Researcher: The target is a YhbY family protein from Bacillota, a putative RNA-binding protein, and the sequence shown may be only one domain of it. The binder is a 121-residue nanobody. Both are numbered sequentially along the chain shown, not by an antibody scheme.

Target sequence: MLTNKQKKYLRSEAHSLNPIFQIGKDGTSTKQINSINDALKVKELIKVKLLGTCPQSINEVSIDICSKTRAEVVHIIGHTIILYKQSEKRIYKLP

Starting nanobody: QVQLVESGGGLVQAGGSLRLSCAASGFTSSKAFYWWYRQAPGKEREWVAAIYLLFDDTWYADSVKGRFTISRDNAKNTVYLQMNSLKPEDTAVYYCNVAVEPRSGSWSEYWGQGTQVTVSA

In silico complex, binder last:
Amino acid sequence: MLTNKQKKYLRSEAHSLNPIFQIGKDGTSTKQINSINDALKVKELIKVKLLGTCPQSINEVSIDICSKTRAEVVHIIGHTIILYKQSEKRIYKLP
Amino acid sequence: QVQLVESGGGLVQAGGSLRLSCAASGFTSSKAFYWWYRQAPGKEREWVAAIYLLFDDTWYADSVKGRFTISRDNAKNTVYLQMNSLKPEDTAVYYCNVAVEPRSGSWSEYWGQGTQVTVSA
């Protein structure tokens, strides 16, 4: 579980990232969740954007992704969720 | 040894089209993410589009949605970026970035050298 200090660090690191996933009309399907999980193994820190067509709330999407991928929410701002999961690459050095 | 070769860039008038190619060699895996990025002079590199080959999922930046289409040809181990309705602000060096999971279970990431796209008014 990330500490508040670790979340602040990761949020700062995430400012320059672009969302590379968009959750649309199909919501958090099994295929979408698996794609997100694989991307976390590569990048560790990603942004996911909810489109207006998404039938789930941002909290429902966050819960579904985190429960199934074991990622942690760093921050939610507007329609974007910032997710973190440590990988074998150890790309980010958590304080 | 993984190699990525981008091609298909060039000079085109606004409203025109180009198709970029990212030809990969040295791996064969459906567990591969391809990203297209671009970088204009004096600007930070920005993400454009992505495809995950395992599920055939595609994603696009808002600035290119409806104009650009990412696709793949598995037989040629190549990913394409079809760019339609090009604008001068699309002018940039376009880079292909790939991440693959080899059979040993670790993901490896590779970058191409880039291909120049110039859109004249």

Which part of the target does the nanobody sit on?

Modeller: Mostly a helical face running from K31 to K43, with K31, N34, S35, D38, K41, V42 and K43 pointing at the binder. Beside it lie F21, Q22 and K49 on strands, and loop residues S16, N18, P19, I20, E88 and K89. The surface is rich in lysine, with greasy patches at F21, P19, I20 and V42 and polar groups at N34, S35 and D38. Every structure and every binding effect discussed here is a computed prediction, and none has been measured.

Researcher: The starting design is the first baseline. Round 1 is F33R. F33 is in CDR1, with its ring against target F21, D38 and A39. What does arginine do there?

Modeller: It is predicted to weaken binding by a large margin, so F33 stays. The model can no longer place the binder with confidence, which leaves no new contacts to read. A likely reason is that a charged side chain is a poor replacement for a ring resting against F21 and A39.

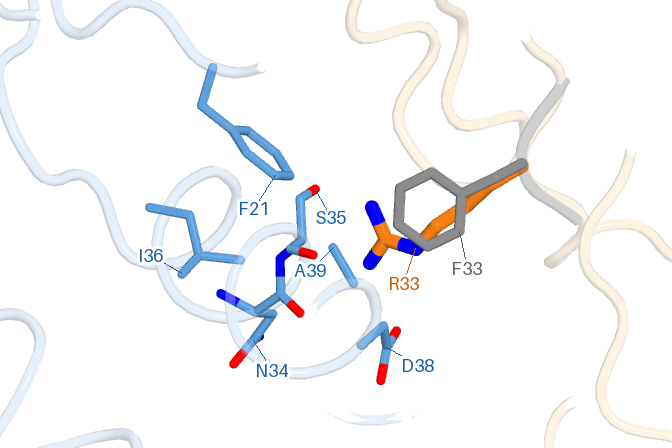
Close-up of the F33R swap laid onto the earlier pose, with the old side chain gray, the new one orange and target residues including F21, D38 and A39 blue. In every panel, a dashed line is a polar contact in that particular model; the text counts only contacts that most of the models share.

Researcher: Round 2 moves to CDR2 with D57W. D57 hydrogen-bonds to target S35. Can a large aromatic take over?

Modeller: The swap ranks far worse, and the baseline is unchanged. Again the predicted placement is unreliable. Tryptophan is much bulkier than aspartate and lacks its negative charge, so it probably cannot stand in for a small acid beside S35.

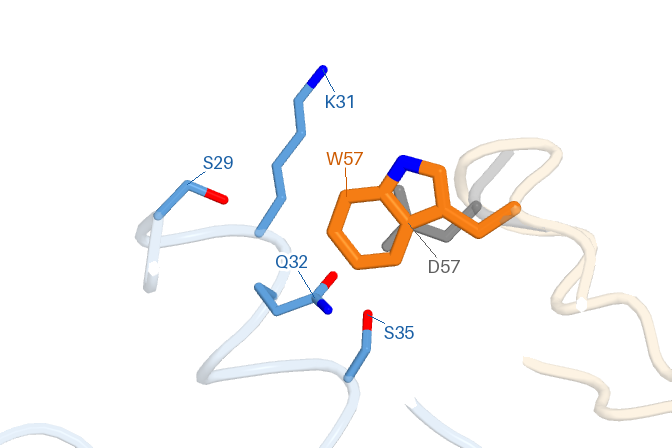
Close-up of the D57W swap, with target residues K31, Q32 and S35 among those drawn.

Researcher: Round 3 pairs F55Y in CDR2 with P102Y in CDR3. F55 lies against target K31 and N34, while P102 has no steady contact with the target. What happens?

Modeller: Together they are expected to enhance affinity strongly, and both carry forward into a new baseline. Y55 keeps the packing on K31 and N34 and adds a hydrogen bond to N34, whereas Y102 only grazes E88. Nearby, W35 now also reaches V42 and W59 reaches Q22. The added hydroxyl at 55 is a plausible contributor, but the swaps come as a pair, so neither can claim the gain.

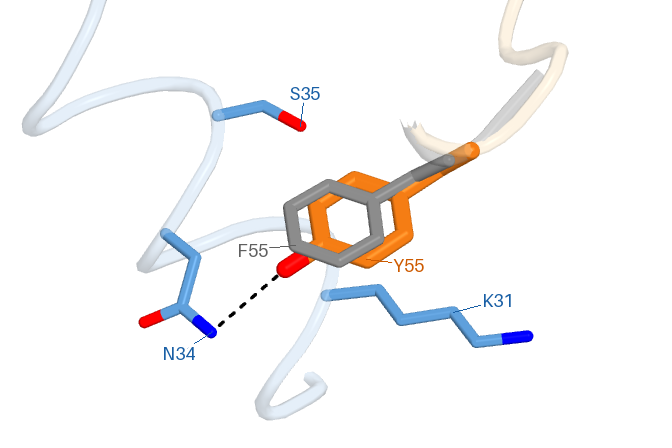
Close-up of the F55Y swap, with target residues K31, N34 and S35 drawn.

Researcher: Round 4 is W107R, in CDR3. W107 covers target D38, K41 and V42. Does arginine hold that spot?

Modeller: No. It is expected to hurt badly, and W107 is kept. The model offers no dependable placement for the variant. Arginine gives up the broad aromatic surface and brings positive charge close to K41, which probably repels it.

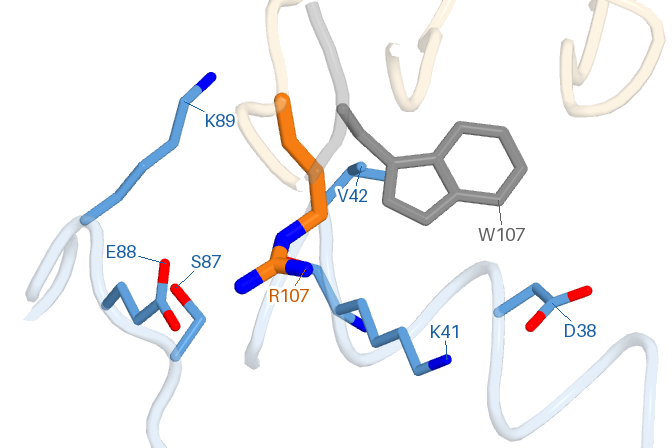
Close-up of the W107R swap, with target residues D38, K41, V42 and K89 among those drawn.

Researcher: Round 5 returns to position 57 with D57E. In the current baseline, D57 makes only marginal contact with target Q32 and S35. What does one more carbon in the side chain change?

Modeller: D57E ranks better and joins the baseline. E57 packs against K31 and hydrogen-bonds to S35, though W59 loses its contact with Q22. The longer side chain seems to reach its neighbours better while keeping a negative charge near a lysine. This swap is made alone, so the predicted gain belongs to it.

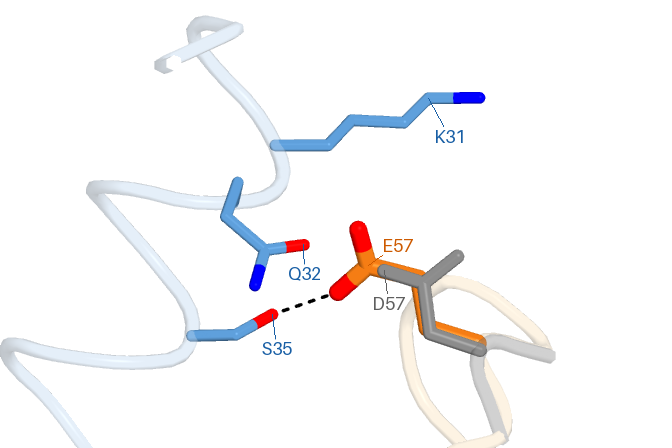
Close-up of the D57E swap, with target residues K31, Q32 and S35 drawn.

Researcher: Round 6 combines Y55G with G105I in CDR3. Y55 packs on target K31 and N34 and hydrogen-bonds to N34; G105 lightly touches K41 and E88. How does the pair fare?

Modeller: It is predicted to weaken binding greatly, so neither swap is kept. At 55, only a hydrogen bond from the binder's backbone to K31 remains. I105 still just brushes E88, and the neighbouring S106 loses its hydrogen bond to that residue. Glycine has no side chain to replace what tyrosine provides, which may explain much of the drop, but the two swaps are not separated.

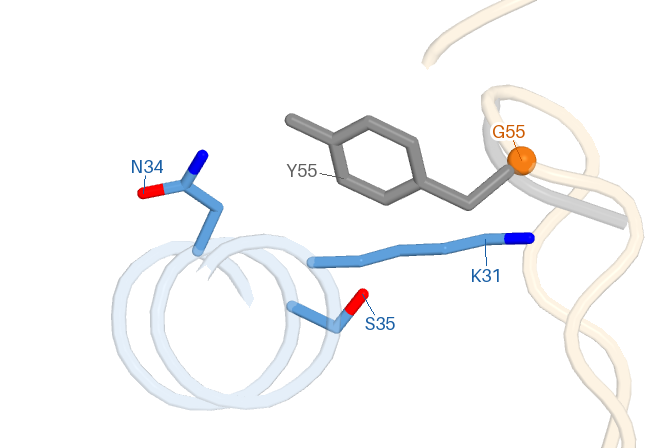
Close-up of the Y55G swap, with target residues K31, N34 and S35 drawn.

Researcher: Round 7 changes two aromatics for other aromatics, Y52W and W107F. Y52 packs on target S35 and D38 and hydrogen-bonds to D38. W107 covers D38, K41 and V42, and its backbone hydrogen-bonds to K89. Is aromatic character enough?

Modeller: Apparently not for this pair, which ranks far worse and leaves the baseline as it was. The predicted complex is too uncertain to give contacts. Tryptophan lacks tyrosine's hydroxyl, and phenylalanine covers less surface than tryptophan. Either loss could matter, and the round cannot say which does.

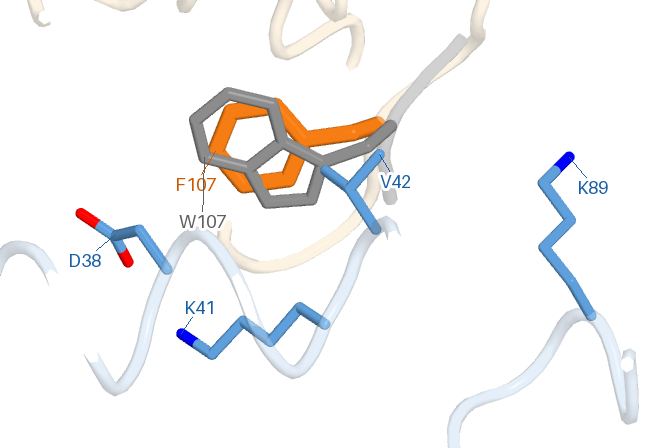
Close-up of the W107F swap, with target residues D38, K41, V42 and K89 drawn.

Researcher: Round 8 joins K31H in CDR1 with A99I in CDR3. The binder's own K31 makes slight contact with target D38, and A99 packs on target V42. What is the effect?

Modeller: The pair is expected to reduce affinity by a wide margin, and both original residues stay. No trustworthy placement emerges. Isoleucine is larger than alanine and may crowd the space by V42, while histidine usually carries less positive charge than lysine near D38. The cause remains open between them.

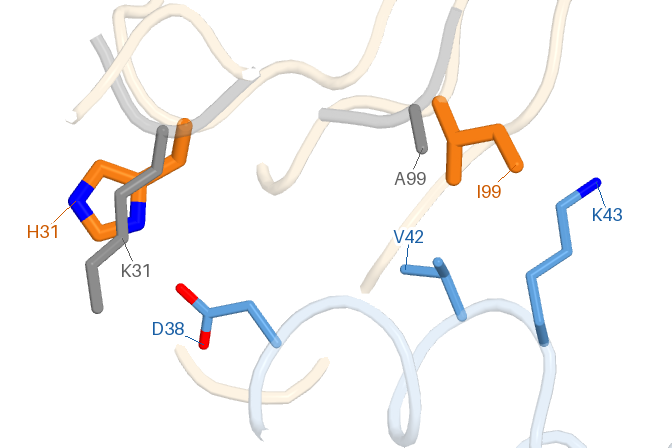
Close-up of the A99I and K31H swaps, with target residues D38, V42 and K43 drawn.

Researcher: Round 9 is Y55L with E57D. Y55 still packs on target K31 and N34 and bonds to N34; E57 packs on K31 and bonds to S35. Does a greasy residue next to a shorter acid work?

Modeller: It is predicted to hurt a great deal, so Y55 and E57 remain. Yet the contacts look respectable. L55 touches K31, N34 and S35, with a backbone hydrogen bond to K31, and D57 keeps both of E57's interactions. K65 also gains a hydrogen bond to Q22, and E109 a salt bridge with K89. The lost hydrogen bond between tyrosine and N34 is one candidate, but the contacts alone do not account for so large a fall.

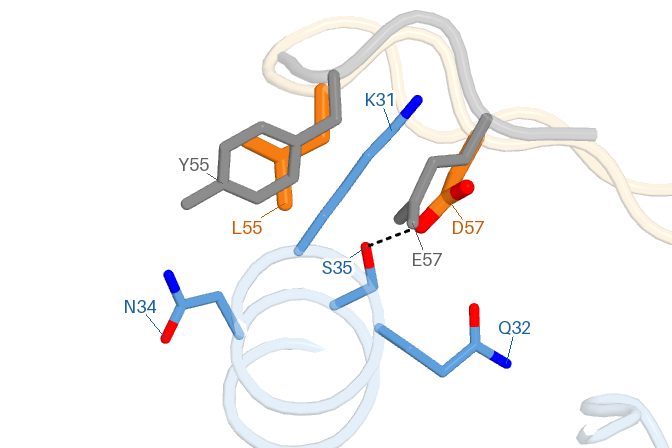
Close-up of the Y55L and E57D swaps, with target residues K31, Q32, N34 and S35 drawn.

Researcher: Round 10 is S108E, in CDR3. S108 makes only light contact with target K89. Does a negative charge help beside that lysine?

Modeller: The swap ranks about level with the baseline, which is left unchanged. E108 touches K89 as lightly as serine does, with no salt bridge in the model. Opposite charges would be expected to attract, but here the acid does not seem to engage the lysine closely enough to matter.

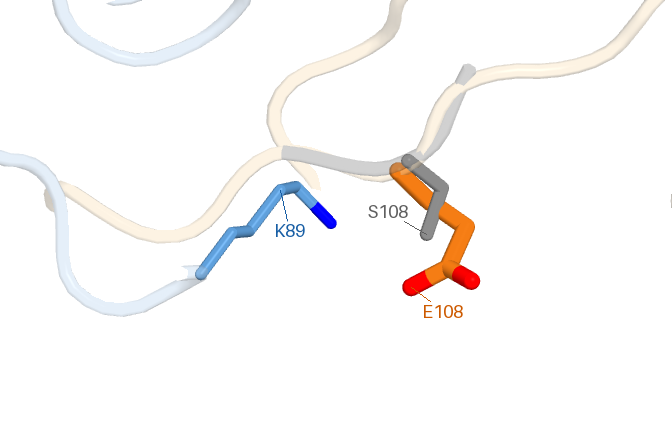
Close-up of the S108E swap, with target residue K89 drawn.

Researcher: Round 11 puts an acid at 55, Y55D, together with S104A in CDR3. Y55 has its packing on target K31 and N34 and its bond to N34, while S104 has no steady target contact. What follows?

Modeller: Binding is predicted to weaken severely, and the baseline holds. D55 touches only K31, losing N34 altogether, and A104 is as detached as S104 was. Aspartate is probably too small to cover what tyrosine covers, even with a favourable charge near K31. S104A was not tested separately.

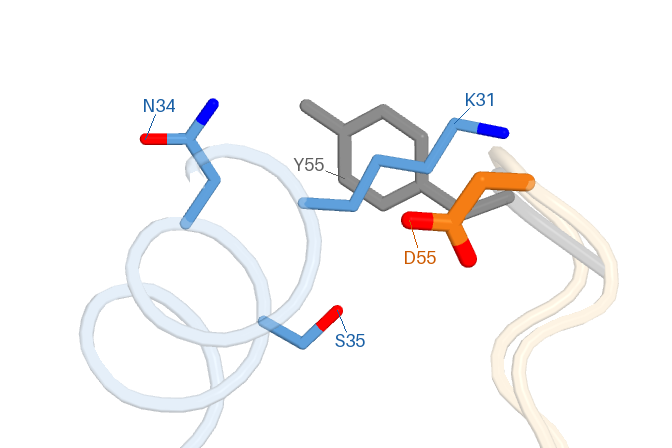
Close-up of the Y55D swap, with target residues K31, N34 and S35 drawn.

Researcher: Round 12 trims two aromatics, F33L and Y55V. F33 packs on target F21, D38 and A39, and Y55 on K31 and N34 with its bond to N34. Do smaller greasy side chains suffice?

Modeller: The double swap ranks far worse, and both aromatics stay. The model loses its confident placement of the binder. Leucine and valine are still hydrophobic, so the likely shortfall is in aromatic surface and, at 55, the hydroxyl. How much each position contributes is unknown.

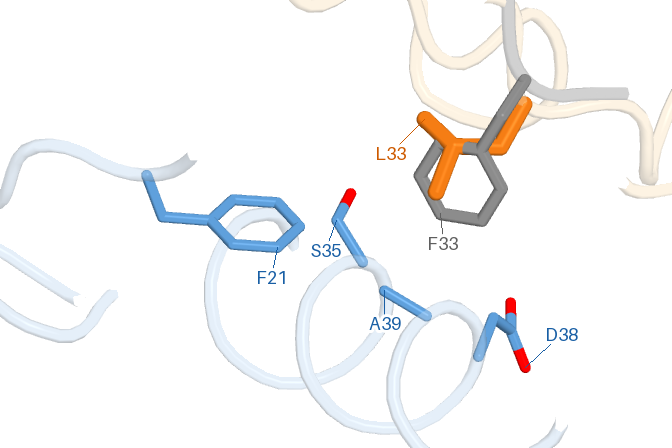
Close-up of the F33L swap, with target residues F21, S35, D38 and A39 drawn.

Researcher: Round 13 is G105Y with S108V, both in CDR3. G105 lightly touches target K41 and E88, and S108 lightly touches K89. Does extra bulk gain anything?

Modeller: The pair is expected to hurt, and it is not adopted. Y105 makes no more of K41 and E88 than glycine does, and V108 loses steady contact with K89. The added bulk seems to buy no new interaction, though the contacts do not show why the ranking falls.

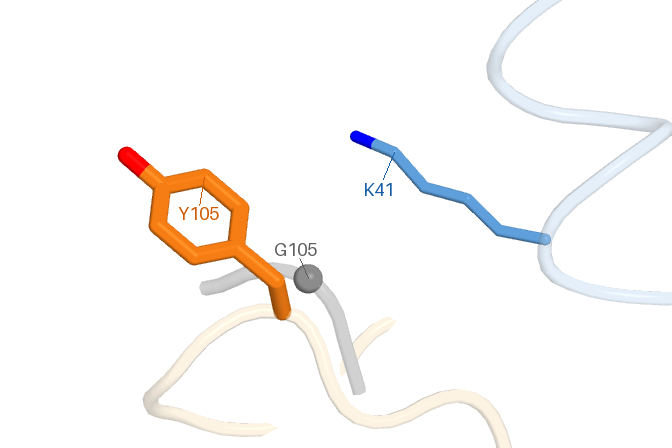
Close-up of the G105Y swap, with target residue K41 drawn.

Researcher: Round 14 combines L53T in CDR2 with A99G in CDR3. L53 has no steady target contact, and A99 packs on target V42. What does the pair do?

Modeller: It is predicted to strengthen binding, and both swaps enter the baseline. T53 still has no steady contact, and G99 touches V42 only lightly. The listed contacts therefore shrink while the ranking improves, so they do not explain the result. Relief of crowding at 99 is possible, but the round does not separate it from L53T.

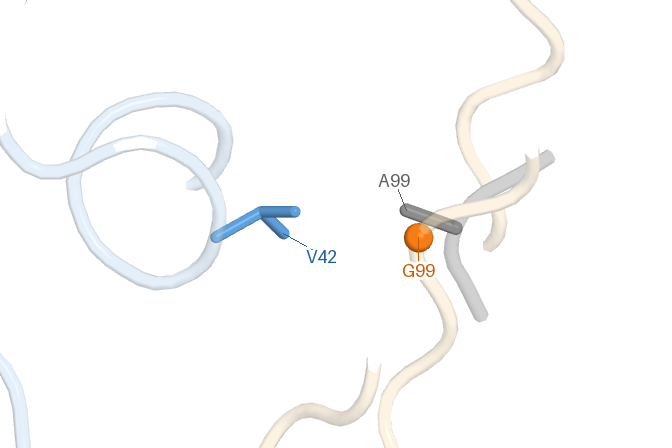
Close-up of the A99G swap, with target residue V42 drawn.

Researcher: Round 15 is W107K with S108D. W107 packs on target D38, K41 and V42, and S108 grazes K89. Can a lysine and an acid side by side work here?

Modeller: They are expected to reduce affinity drastically, so the baseline is untouched. Neither residue can be placed reliably. As with arginine, lysine at 107 lacks tryptophan's aromatic surface and sets a positive charge near K41, a likely source of trouble. The part played by S108D is not isolated.

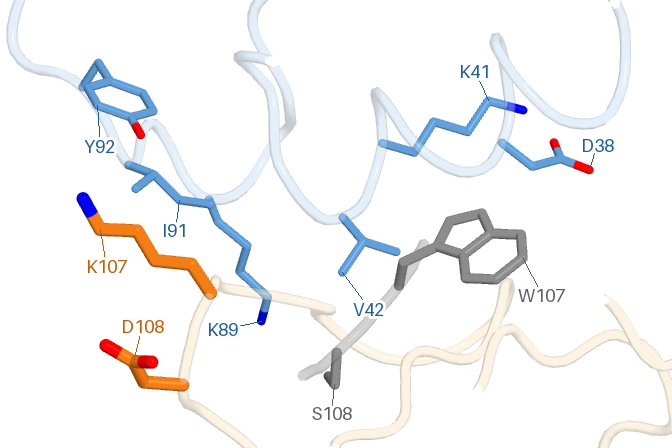
Close-up of the W107K and S108D swaps laid onto the earlier pose, with target residues including D38, K41, V42 and K89 drawn.

Researcher: Round 16 is Y55F with G99D. Y55 packs on target K31 and N34 and bonds to N34; G99 lightly touches V42. Is the hydroxyl at 55 needed if an acid arrives at 99?

Modeller: The combination ranks worse, and Y55 and G99 stay. F55 keeps the packing but loses the hydrogen bond to N34. D99 packs on V42 and forms a salt bridge with K89. Elsewhere, F33 gives up F21 and S35 for V42, W35 drops V42, and W59 picks up I20. The new salt bridge apparently does not make up for the other changes, though the blame cannot be divided.

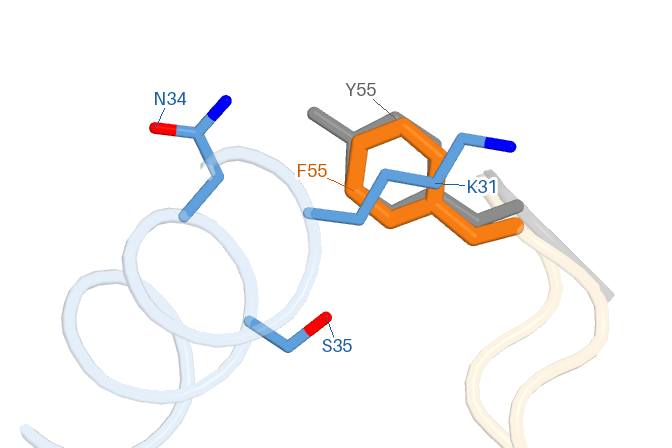
Close-up of the Y55F swap, with target residues K31, N34 and S35 drawn.

Researcher: Round 17 is a single swap, R103P, in CDR3. R103 has no steady contact with the target. Can it matter at all?

Modeller: It is predicted to weaken binding, so R103 is retained. P103 makes no target contact either, but F33 loses its packing on D38. Proline restricts the backbone, so it may disturb the loop's shape; that is an inference, since the direct contacts explain little.

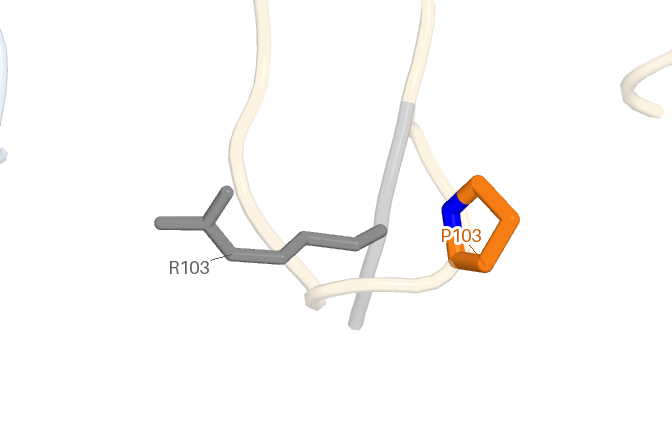
Close-up of the R103P swap, where no target residue is close enough to be drawn.

Researcher: Round 18 adds two positive charges in CDR3, N97R and S108K. N97 hydrogen-bonds to target K43, and S108 lightly touches K89. How does the site respond?

Modeller: The pair ranks far worse and is dropped. The model gives no reliable contacts for either residue. Both swaps put positive charge near target lysines, so repulsion is the likely problem, shared between them in unknown proportion.

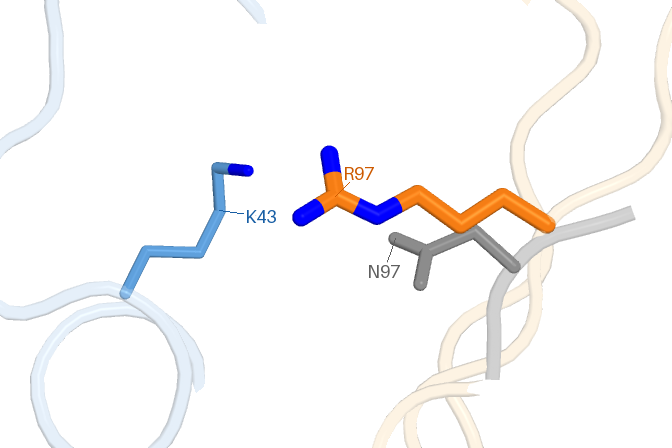
Close-up of the N97R swap, with target residue K43 drawn.

Researcher: Round 19 is Y55Q with W59M, both in CDR2. Y55 packs on target K31 and N34 and bonds to N34, and W59 packs on F21 and S35. Can flexible side chains replace the two aromatics?

Modeller: The pair is expected to hurt, and the baseline stands. Q55 packs on K31 and hydrogen-bonds to S35 but loses N34, while M59 keeps F21 and loses S35. Less aromatic surface is a reasonable explanation, without saying which position costs more.

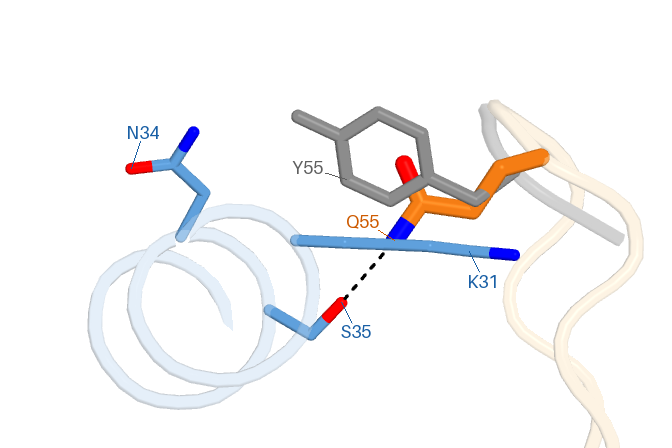
Close-up of the Y55Q swap, with target residues K31, N34 and S35 drawn.

Researcher: Where does the design end up?

Modeller: The best design is the baseline from round 14, carrying F55Y, P102Y, D57E, L53T and A99G. It ranks far better than the start, and its interface is predicted with confidence.

Final nanobody: QVQLVESGGGLVQAGGSLRLSCAASGFTSSKAFYWWYRQAPGKEREWVAAIYTLYDETWYADSVKGRFTISRDNAKNTVYLQMNSLKPEDTAVYYCNVGVEYRSGSWSEYWGQGTQVTVSA

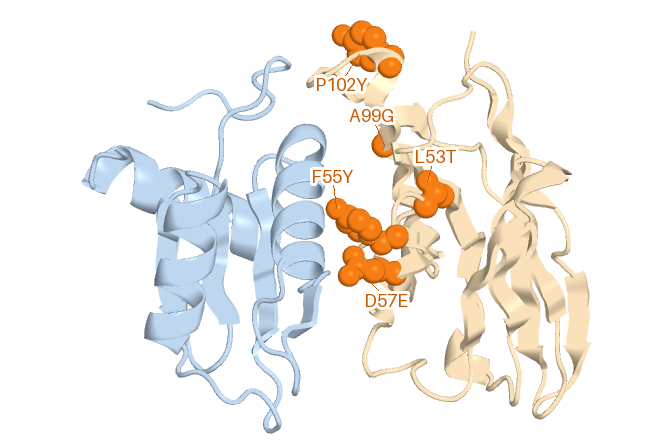
The whole final complex, with the target pale blue, the binder pale orange and the side chains that differ from the start shown as orange spheres.

Researcher: What does this target want from a binder?

Modeller: The predictions favor aromatic side chains over the greasy patches and the helix. F33 covers F21 and A39; arginine alone fails there, and leucine fails alongside another swap. W107 covers D38, K41 and V42. Arginine alone fails at that position, and lysine and phenylalanine fail in pairs, so a full tryptophan looks safest. W35, W47 and W59 cover more of the surface around I20, P19 and F21, but W35 and W47 are never varied, and W59 only in a pair.

At 55, tyrosine is favored for packing on K31 and N34 and bonding to N34. Glycine, leucine, aspartate, valine, phenylalanine and glutamine all rank lower, but always with a partner swap, so the case is consistent rather than proven. Position 57 wants an acid, and glutamate is the clearest single gain; tryptophan there is predicted to be very costly.

The target's lysines suit acids already well placed, such as D62 with K49 and E109 with K43, though neither is tested by a swap. An acid merely near a lysine may add nothing, as S108E shows. Avoid new positive charge near K41, and probably near K43 and K89. Be wary of bulk at 99 and 105, and of proline at 103. Glycine at 99 belongs to a favorable pair, but its own share is unresolved.